Designing a nanobody against an addiction module antitoxin

The target, an addiction module antitoxin from Pseudomonadota: MIKTSKFDAANYLKSPQAMADYLSEALATDDPEFICDALDTIARAKGMTQVAKETGLSRESLYKSLSGTTKPEFDTIRKVINSFGLRLVAEPIDKTEAA

The starting nanobody, numbered sequentially along its chain: EVQLVESGGGVVQPGRSLRLSCAASGFTFSSYAMHWVRQAPGKGLEWIGNIFISGISIYNPSLKSLVTISRDDSTNTLYLQMNSLRAEDTAIYYCARGKSPISLDPSELDSWGKGTLVTVSS

Modelled complex:
């Protein structure tokens, strides 16, 4: 029964805080496919043309880099994250809560 | 078998608060992102928000100030707190499970409850 909502990820990822929260969740999976999927989702929500412009990549290169089918260079990923208005930080893994 | 059972719906007056619960069974609740979706009479589905396994939530921007999603992994229970309820919040409220730990899009919800009706009426 429940069908056909025009919910688009862009509608839910409108603020830098939402982008940061979503990307952090994907990073916590430690799975490169989920991480790429999250980056692709955020980039599409922001606008692939704008992200390409800010990163200095062609739109085609950006699509390929975030597809999960390539191994993009870290510099590419860093630039994409920065274009979202985000910076990378490191946090320790809390193994006492992973039991 | 995956089961999601919502409760806590009913008739409430405008301006009041209401907390809905969703009891989950048949899967490892703590390994899934969980979602709330609602459907008002005569309208399509409206995604309310989610909560990731970490406890961090993303909300529909139009509802963000009105709702809070929480989870209790020790009791396999998902919650939706709604404040300052209005007549337009009248809807069937559904609990749903994401396909993956990072599911966000309603198309990525693979299991749904039957819903609980909330009627906001003076």
């Amino acid at each position: 029964m429940i069908k056909t909502s025009k919910f688009d990820a862009a509608n839910y990822l409108k603020s830098p805080q939402a982008m940061a929260d979503y990307l952090s969740e994907a990073l916590a999976t430690d799975d490169p496919e989920f991480i790429c999927d999250a980056l692709d989702t955020i980039a599409r929500a922001k606008g692939m043309t704008q992200v390409a412009k800010e990163t200095g990549l062609s739109r085609e290169s950006l699509y390929k880099s975030l597809s999960g089918t390539t191994k993009p260079e870290f510099d590419t990923i860093r630039k994409v994250i920065n274009s979202f208005g985000l910076r990378l930080v490191a946090e320790p893994i809390d193994k006492t809560e992973a039991a | 078998e995956v089961q999601l059972v919502e409760s806590g719906g009913g008739v409430v007056q405008p301006g009041r608060s209401l907390r809905l619960s969703c009891a989950a069974s048949g899967f490892t609740f703590s390994s899934y992102a969980m979602h709330w979706v609602r459907q008002a009479p005569g309208k399509g589905l409206e995604w309310i928000g989610n909560i990731f396994i970490s406890g961090i939530s993303i909300y529909n921007p139009s509802l963000k100030s009105l709702v809070t999603i929480s989870r209790d992994d020790s009791t396999n229970t998902l919650y939706l707190q709604m404040n300052s309820l209005r007549a337009e919040d009248t809807a069937i409220y559904y609990c749903a499970r994401g396909k993956s730990p990072i599911s966000l899009d309603p198309s990525e919800l693979d299991s749904w409850g039957k819903g609980t009706l909330v009627t906001v009426s003076s």

Every structure and binding outcome here comes from computation, not from experiment.

1. Problem: What does F52->H + I102->L, in the binder's CDR2 and CDR3 loops, do to the starting design? Solution: Predicted binding is reduced, so the start remains the reference, the best design so far. There, binder F52 rests against target Y22 and E25, and binder I102 against target A26 and F34, all on helices. The mutant cannot be placed reliably. Histidine is more polar than phenylalanine and leucine branches differently from isoleucine, so either might loosen this packing.

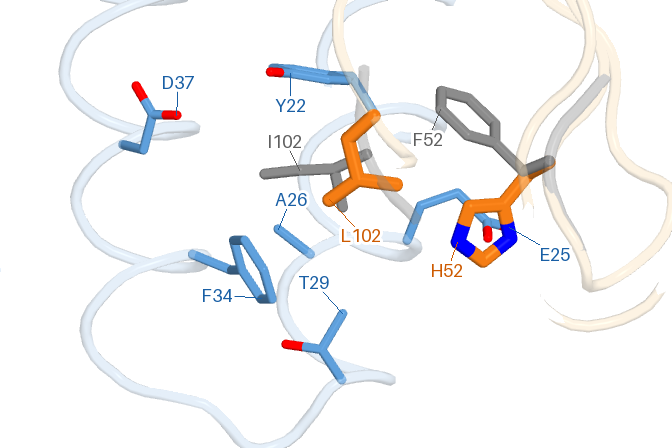
F52->H + I102->L laid onto the reference pose near target Y22, E25, A26 and F34, with old side chains gray, new ones orange and target residues blue. Dashes in these pictures mark polar contacts in a single prediction; only those that persist from model to model count as bonds in the text.

2. Problem: How do two aromatic rings in CDR3, P101->Y + I102->Y, fare? Solution: They reduce predicted binding. Binder P101 and I102 both lie against target F34 in the reference, while the mutant has no dependable pose. Two tyrosines may be too bulky here, and losing proline may also relax a useful bend in the loop.

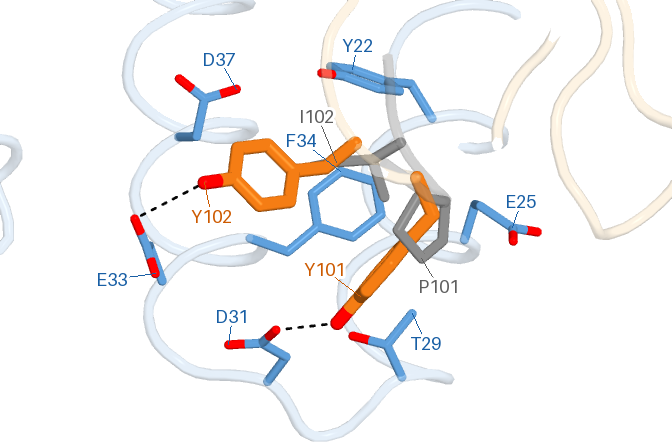
P101->Y + I102->Y beside target Y22, T29, F34 and D37.

3. Problem: What follows from F52->Y + L104->I, in CDR2 and CDR3? Solution: Predicted binding is essentially unchanged, and the reference stays. Like leucine, binder I104 meets target L13 and Y22, suggesting that this hydrophobic patch accepts either shape. Binder Y52 keeps target E25 but loses Y22. Elsewhere, binder I56, P101 and I102 gain contacts with target E25, T29 and D37, respectively, with no net benefit.

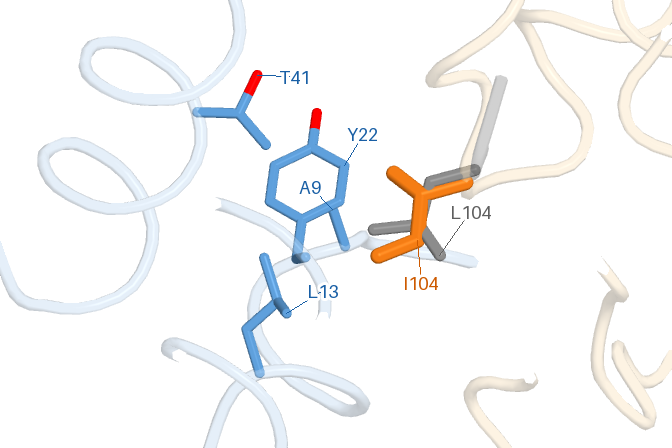
L104->I among target A9, L13, Y22 and T41.

4. Problem: What happens with I53->L + P106->L, a leucine each in CDR2 and CDR3? Solution: Predicted binding is improved, and this mutant becomes the reference. Binder residue 53 only grazes target E25 before and after. Binder P106 lies against target F7, whereas L106 has no steady partner. Binder P101 gains target T29, which could reflect a loop adjustment, but the contacts do not clearly explain the improvement.

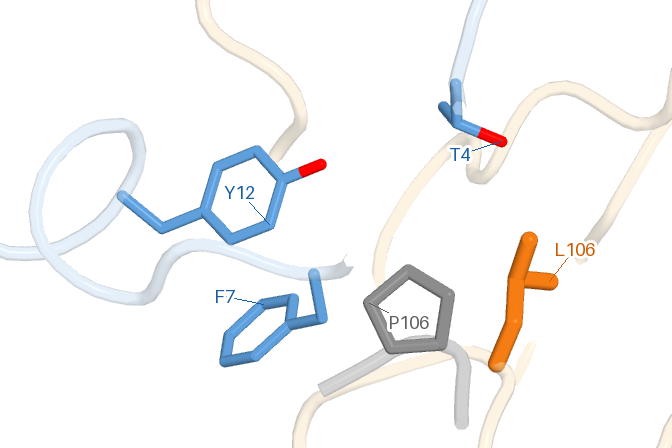
P106->L near target T4, F7 and Y12.

5. Problem: How does the binder respond to F52->V + L104->Y, which removes a ring from CDR2 and adds one to CDR3? Solution: Predicted binding is greatly reduced. In the reference, binder F52 and L104 both press on target Y22; the mutant's placement is uncertain. Valine may be too short to stand in for the ring, and tyrosine may bring a hydroxyl into the nonpolar patch around target L13.

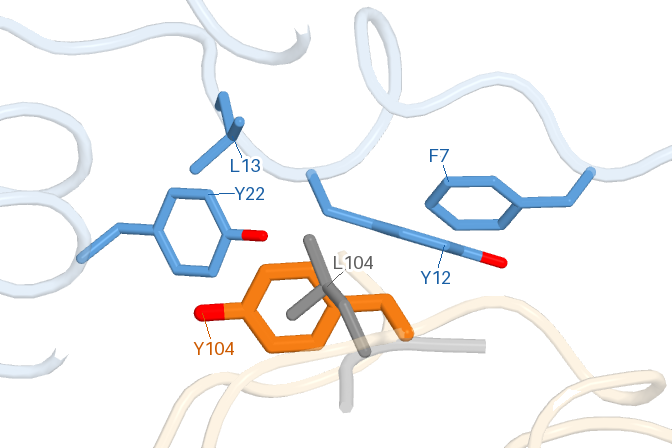
L104->Y laid onto the reference pose, with target F7, Y12, L13 and Y22.

6. Problem: What is the effect of P101->L + I102->Y in CDR3? Solution: The pair sharply reduces predicted binding. In the reference, binder P101 touches target T29 and F34, while binder I102 fits against target A26, F34 and D37 and makes a backbone hydrogen bond to target Y22. No trustworthy pose emerges for the mutant. Both mutants carrying Y102 lose ground, but both also lack P101, so crowding and loss of proline remain equally possible causes.

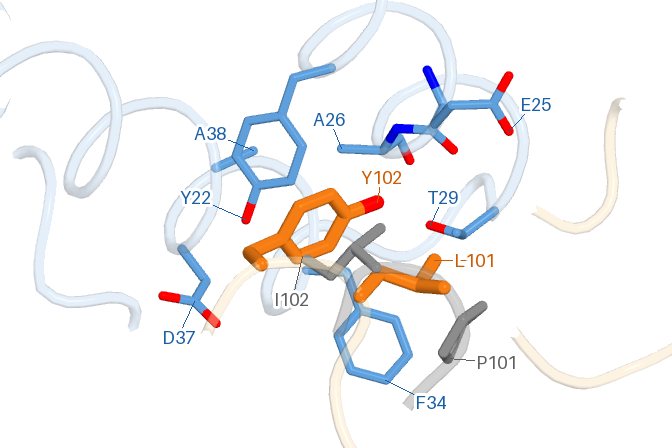
P101->L + I102->Y laid onto the reference pose, with target Y22, A26, T29, F34 and D37.

7. Problem: Where does L104->R + D105->E, in CDR3, lead? Solution: It leads to greatly reduced predicted binding. Binder L104 sits against target L13 and Y22 in the reference, while binder D105 just brushes target F7. The mutant's contacts cannot be read with confidence. Because D105->E preserves the charge, the likelier cost is putting a charged arginine on a hydrophobic surface, though the two are not separated.

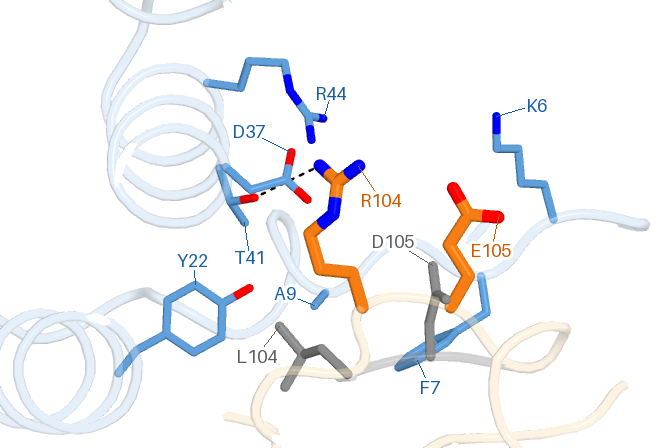
L104->R + D105->E with target F7, A9, Y22, D37 and R44.

8. Problem: What comes of Y59->R + D105->W, in CDR2 and CDR3? Solution: Predicted binding is about the same, and neither replacement is kept. Binder residue 59 gives up a faint contact with target Y12, and binder W105 settles against target F7, which aspartate only skims. The added packing may be worth little, or R59 may offset it.

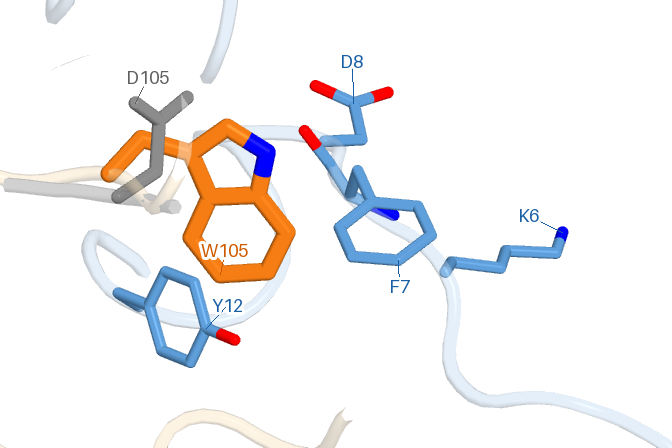
D105->W beside target K6, F7, D8 and Y12.

9. Problem: How does S54->N + S57->T, which enlarges two CDR2 serines, compare with the reference? Solution: Its predicted binding is reduced. Binder residue 54 hydrogen-bonds to target E25 as either serine or asparagine, and binder residue 57 has no lasting contact in either form. The contacts leave this loss unexplained; keeping a hydrogen bond does not guarantee an equally good fit.

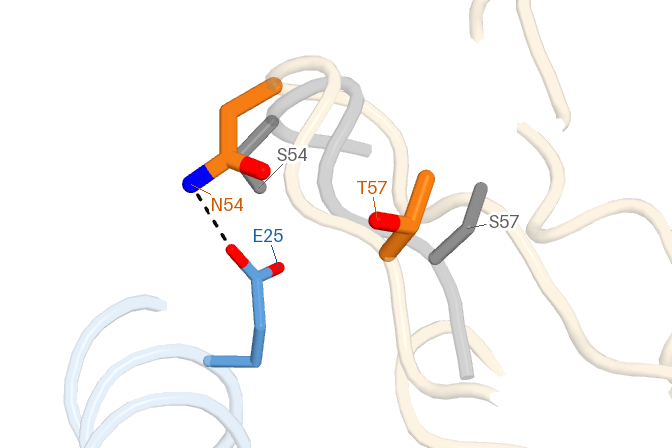
S54->N + S57->T with target E25.

10. Problem: What does Y59->M + S100->R, in CDR2 and CDR3, bring? Solution: It improves predicted binding, and both replacements enter the reference. Binder R100 keeps serine's contact with target F34 and adds a salt bridge to target D37. Arginine plausibly suits this spot because its long stem can lie along the ring while its positive tip reaches the acid. Binder M59 loses tyrosine's light touch on target Y12, and binder D105 gains target A9. The salt bridge is an appealing explanation, but M59 may contribute too.

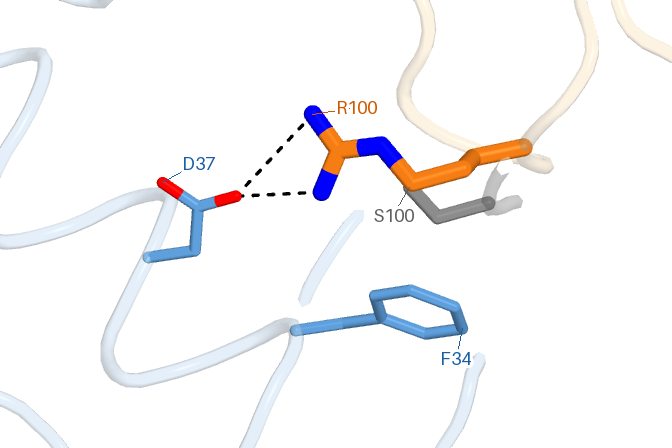
S100->R next to target F34 and D37.

11. Problem: What results from S57->H + D105->R, in CDR2 and CDR3? Solution: Predicted binding is reduced. Binder residue 57 stays at the fringe of target D21. Binder residue 105 trades packing against target A9 for a hydrogen bond to target T41, and the binder's framework W47 picks up A9. These contacts show no obvious penalty, although accommodating a long arginine might strain CDR3.

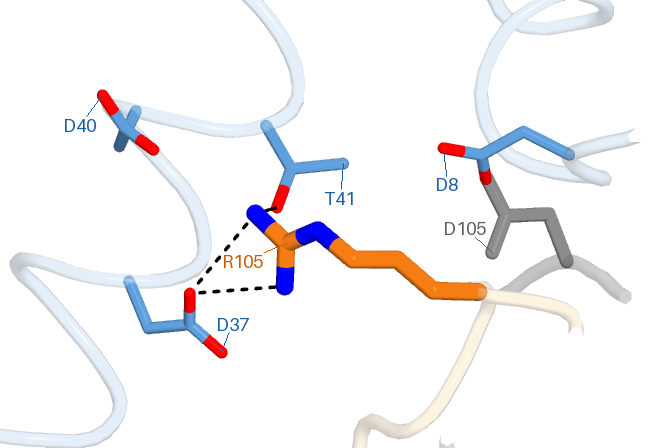
D105->R with the old binder laid onto the new pose, near target D8, D37, D40 and T41.

12. Problem: How does I58->V + E108->I, in CDR2 and CDR3, turn out? Solution: Predicted binding is strongly reduced. In the reference, binder I58 leans on target Y22, and binder E108 has no stable partner on the target. The mutant yields no reliable pose. Valine may fall short of Y22, or a hydrophobic residue at 108 may disturb the loop.

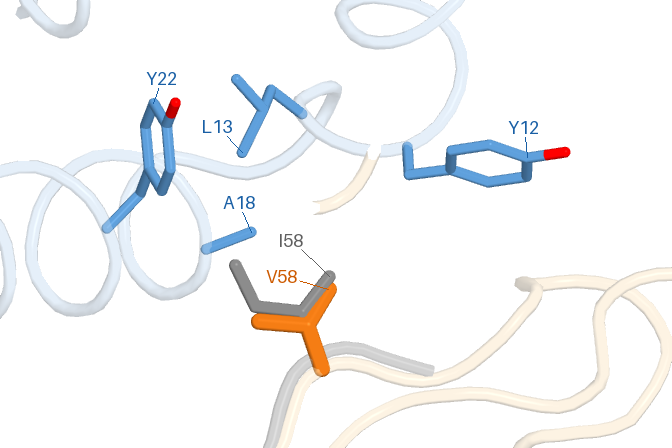
I58->V laid onto the reference pose, with target Y12, L13, A18 and Y22.

13. Problem: What happens when D105->G alone removes a CDR3 side chain? Solution: Predicted binding is improved, giving a new reference. Binder D105 packs against target A9, whereas G105 only skims target D8 and Y12, and neighboring binder L106 gains a backbone hydrogen bond to D8. Here the credit belongs to one replacement. Glycine may let the backbone approach more closely, and it also removes a negative charge near the acidic D8.

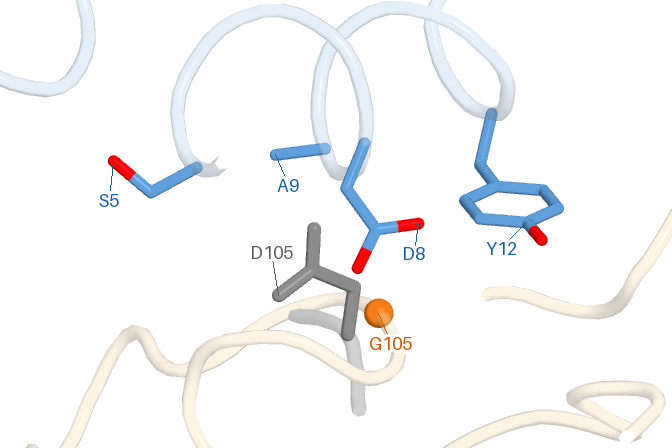
D105->G near target S5, D8, A9 and Y12.

14. Problem: What do the CDR3 replacements L104->F + E108->H do? Solution: They greatly reduce predicted binding. Binder F104 keeps leucine's contacts with target A9, L13 and Y22 and adds F7 and Y12, while binder H108 comes just within reach of target D37. The pose shifts: binder P61 and I102 gain target N11 and E25, respectively, but binder L106 loses its backbone hydrogen bond to target D8. The larger ring may push the binder out of position, though H108 could share the blame. More contacts need not mean a better fit.

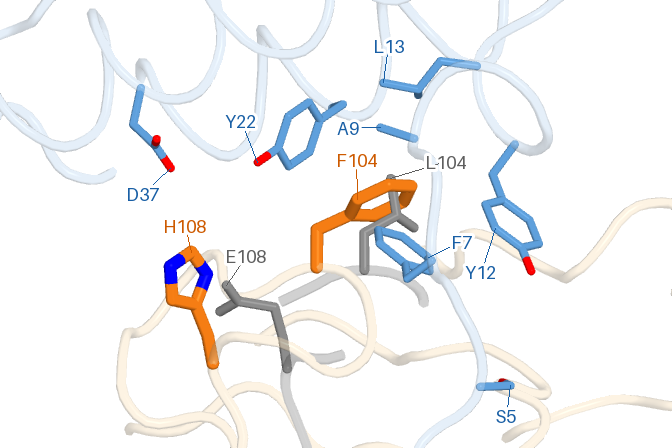
L104->F + E108->H with target F7, A9, Y12, L13, Y22 and D37.

15. Problem: What is the outcome of L53->A + L106->P, which shortens a CDR2 side chain and returns proline to CDR3? Solution: Predicted binding is improved, and the mutant takes over as the reference. Binder residue 53 has no regular target contact either way. Binder P106 gives up the backbone hydrogen bond to target D8 but nestles against target F7 and Y12, and binder S107 now hydrogen-bonds to the backbone of F7. Binder P61 and L104 gain target K14 and Y12, respectively. Mutant 4 improves while losing this proline, so its value may depend on the adjacent G105, or position 53 may matter indirectly.

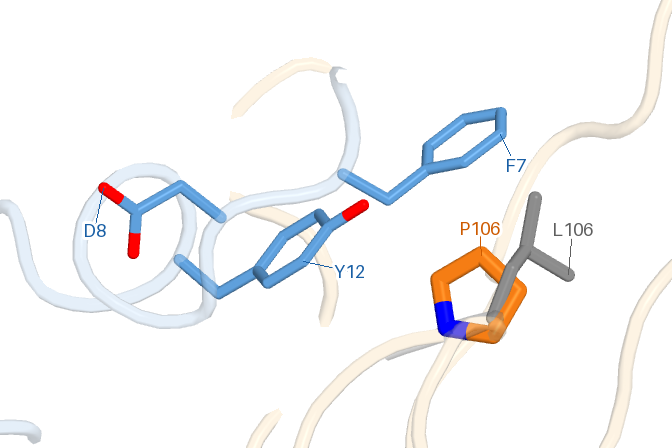
L106->P beside target F7, D8 and Y12.

16. Problem: How does S57->N + I58->L, in CDR2, perform? Solution: Predicted binding is heavily reduced. Binder N57 merely grazes target D21, and binder residue 58 leaves target Y22 for Y12 and A18. Binder L104 gains target F7 but loses A9 and L13, binder P61 loses target K14, and binder I102 gains target D37. Both mutants that replace I58 fare badly, suggesting that isoleucine's length and branching matter, although each carries a second replacement.

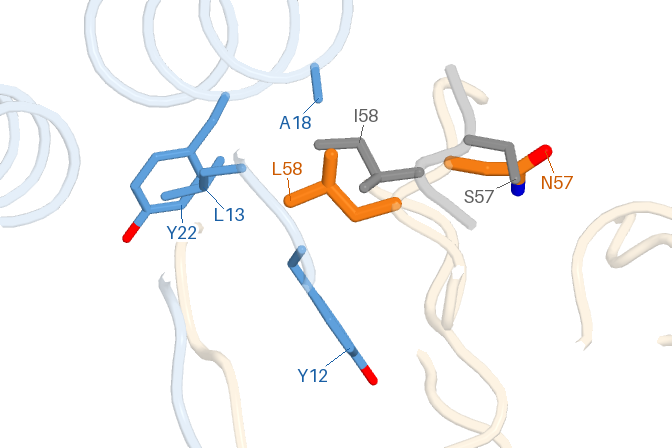
S57->N + I58->L with target Y12, L13, A18 and Y22.

The best design overall is mutant 15, with predicted binding greatly improved over the start and a confidently modelled interface. Its net replacements are I53->A + Y59->M + S100->R + D105->G.

Its sequence: EVQLVESGGGVVQPGRSLRLSCAASGFTFSSYAMHWVRQAPGKGLEWIGNIFASGISIMNPSLKSLVTISRDDSTNTLYLQMNSLRAEDTAIYYCARGKRPISLGPSELDSWGKGTLVTVSS

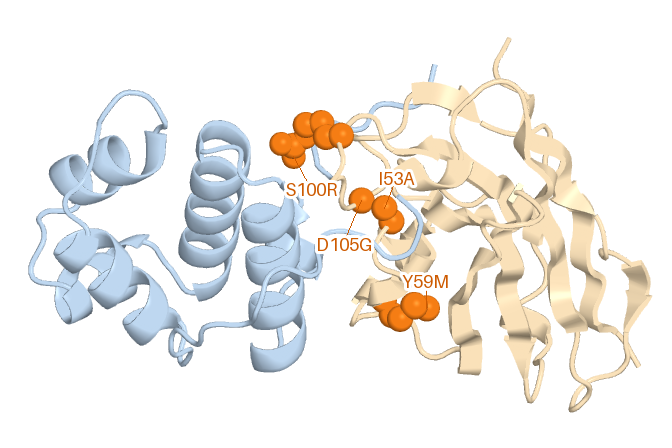
The final complex, with the target pale blue, the binder pale orange and side chains that differ from the start as orange spheres.

For this target, the predictions favor closely fitted hydrophobic side chains around target Y22, supplied by binder F52, I58, I102 and L104. Position 52 appears to want a large aromatic ring and position 104 a branched aliphatic chain, since tyrosine and isoleucine there are tolerated together. Binder P101 and I102 cover target F34, and binder P106 covers target F7 and Y12, with glycine favored just before it. Binder I56 meets target D21, while the framework adds L45 against target I2 and W47, N60 and P61 against target Y12.

The favored polar contacts join binder S54 to target E25, binder R100 to target D37 and binder S107 to the backbone of target F7. The predictions disfavor mutants with histidine or valine at binder position 52, aromatic or charged residues at 104, arginine at 105, or replacements of S54, I58, P101 or I102. These warnings all come from paired replacements, so each marks a likely risk rather than an isolated cause.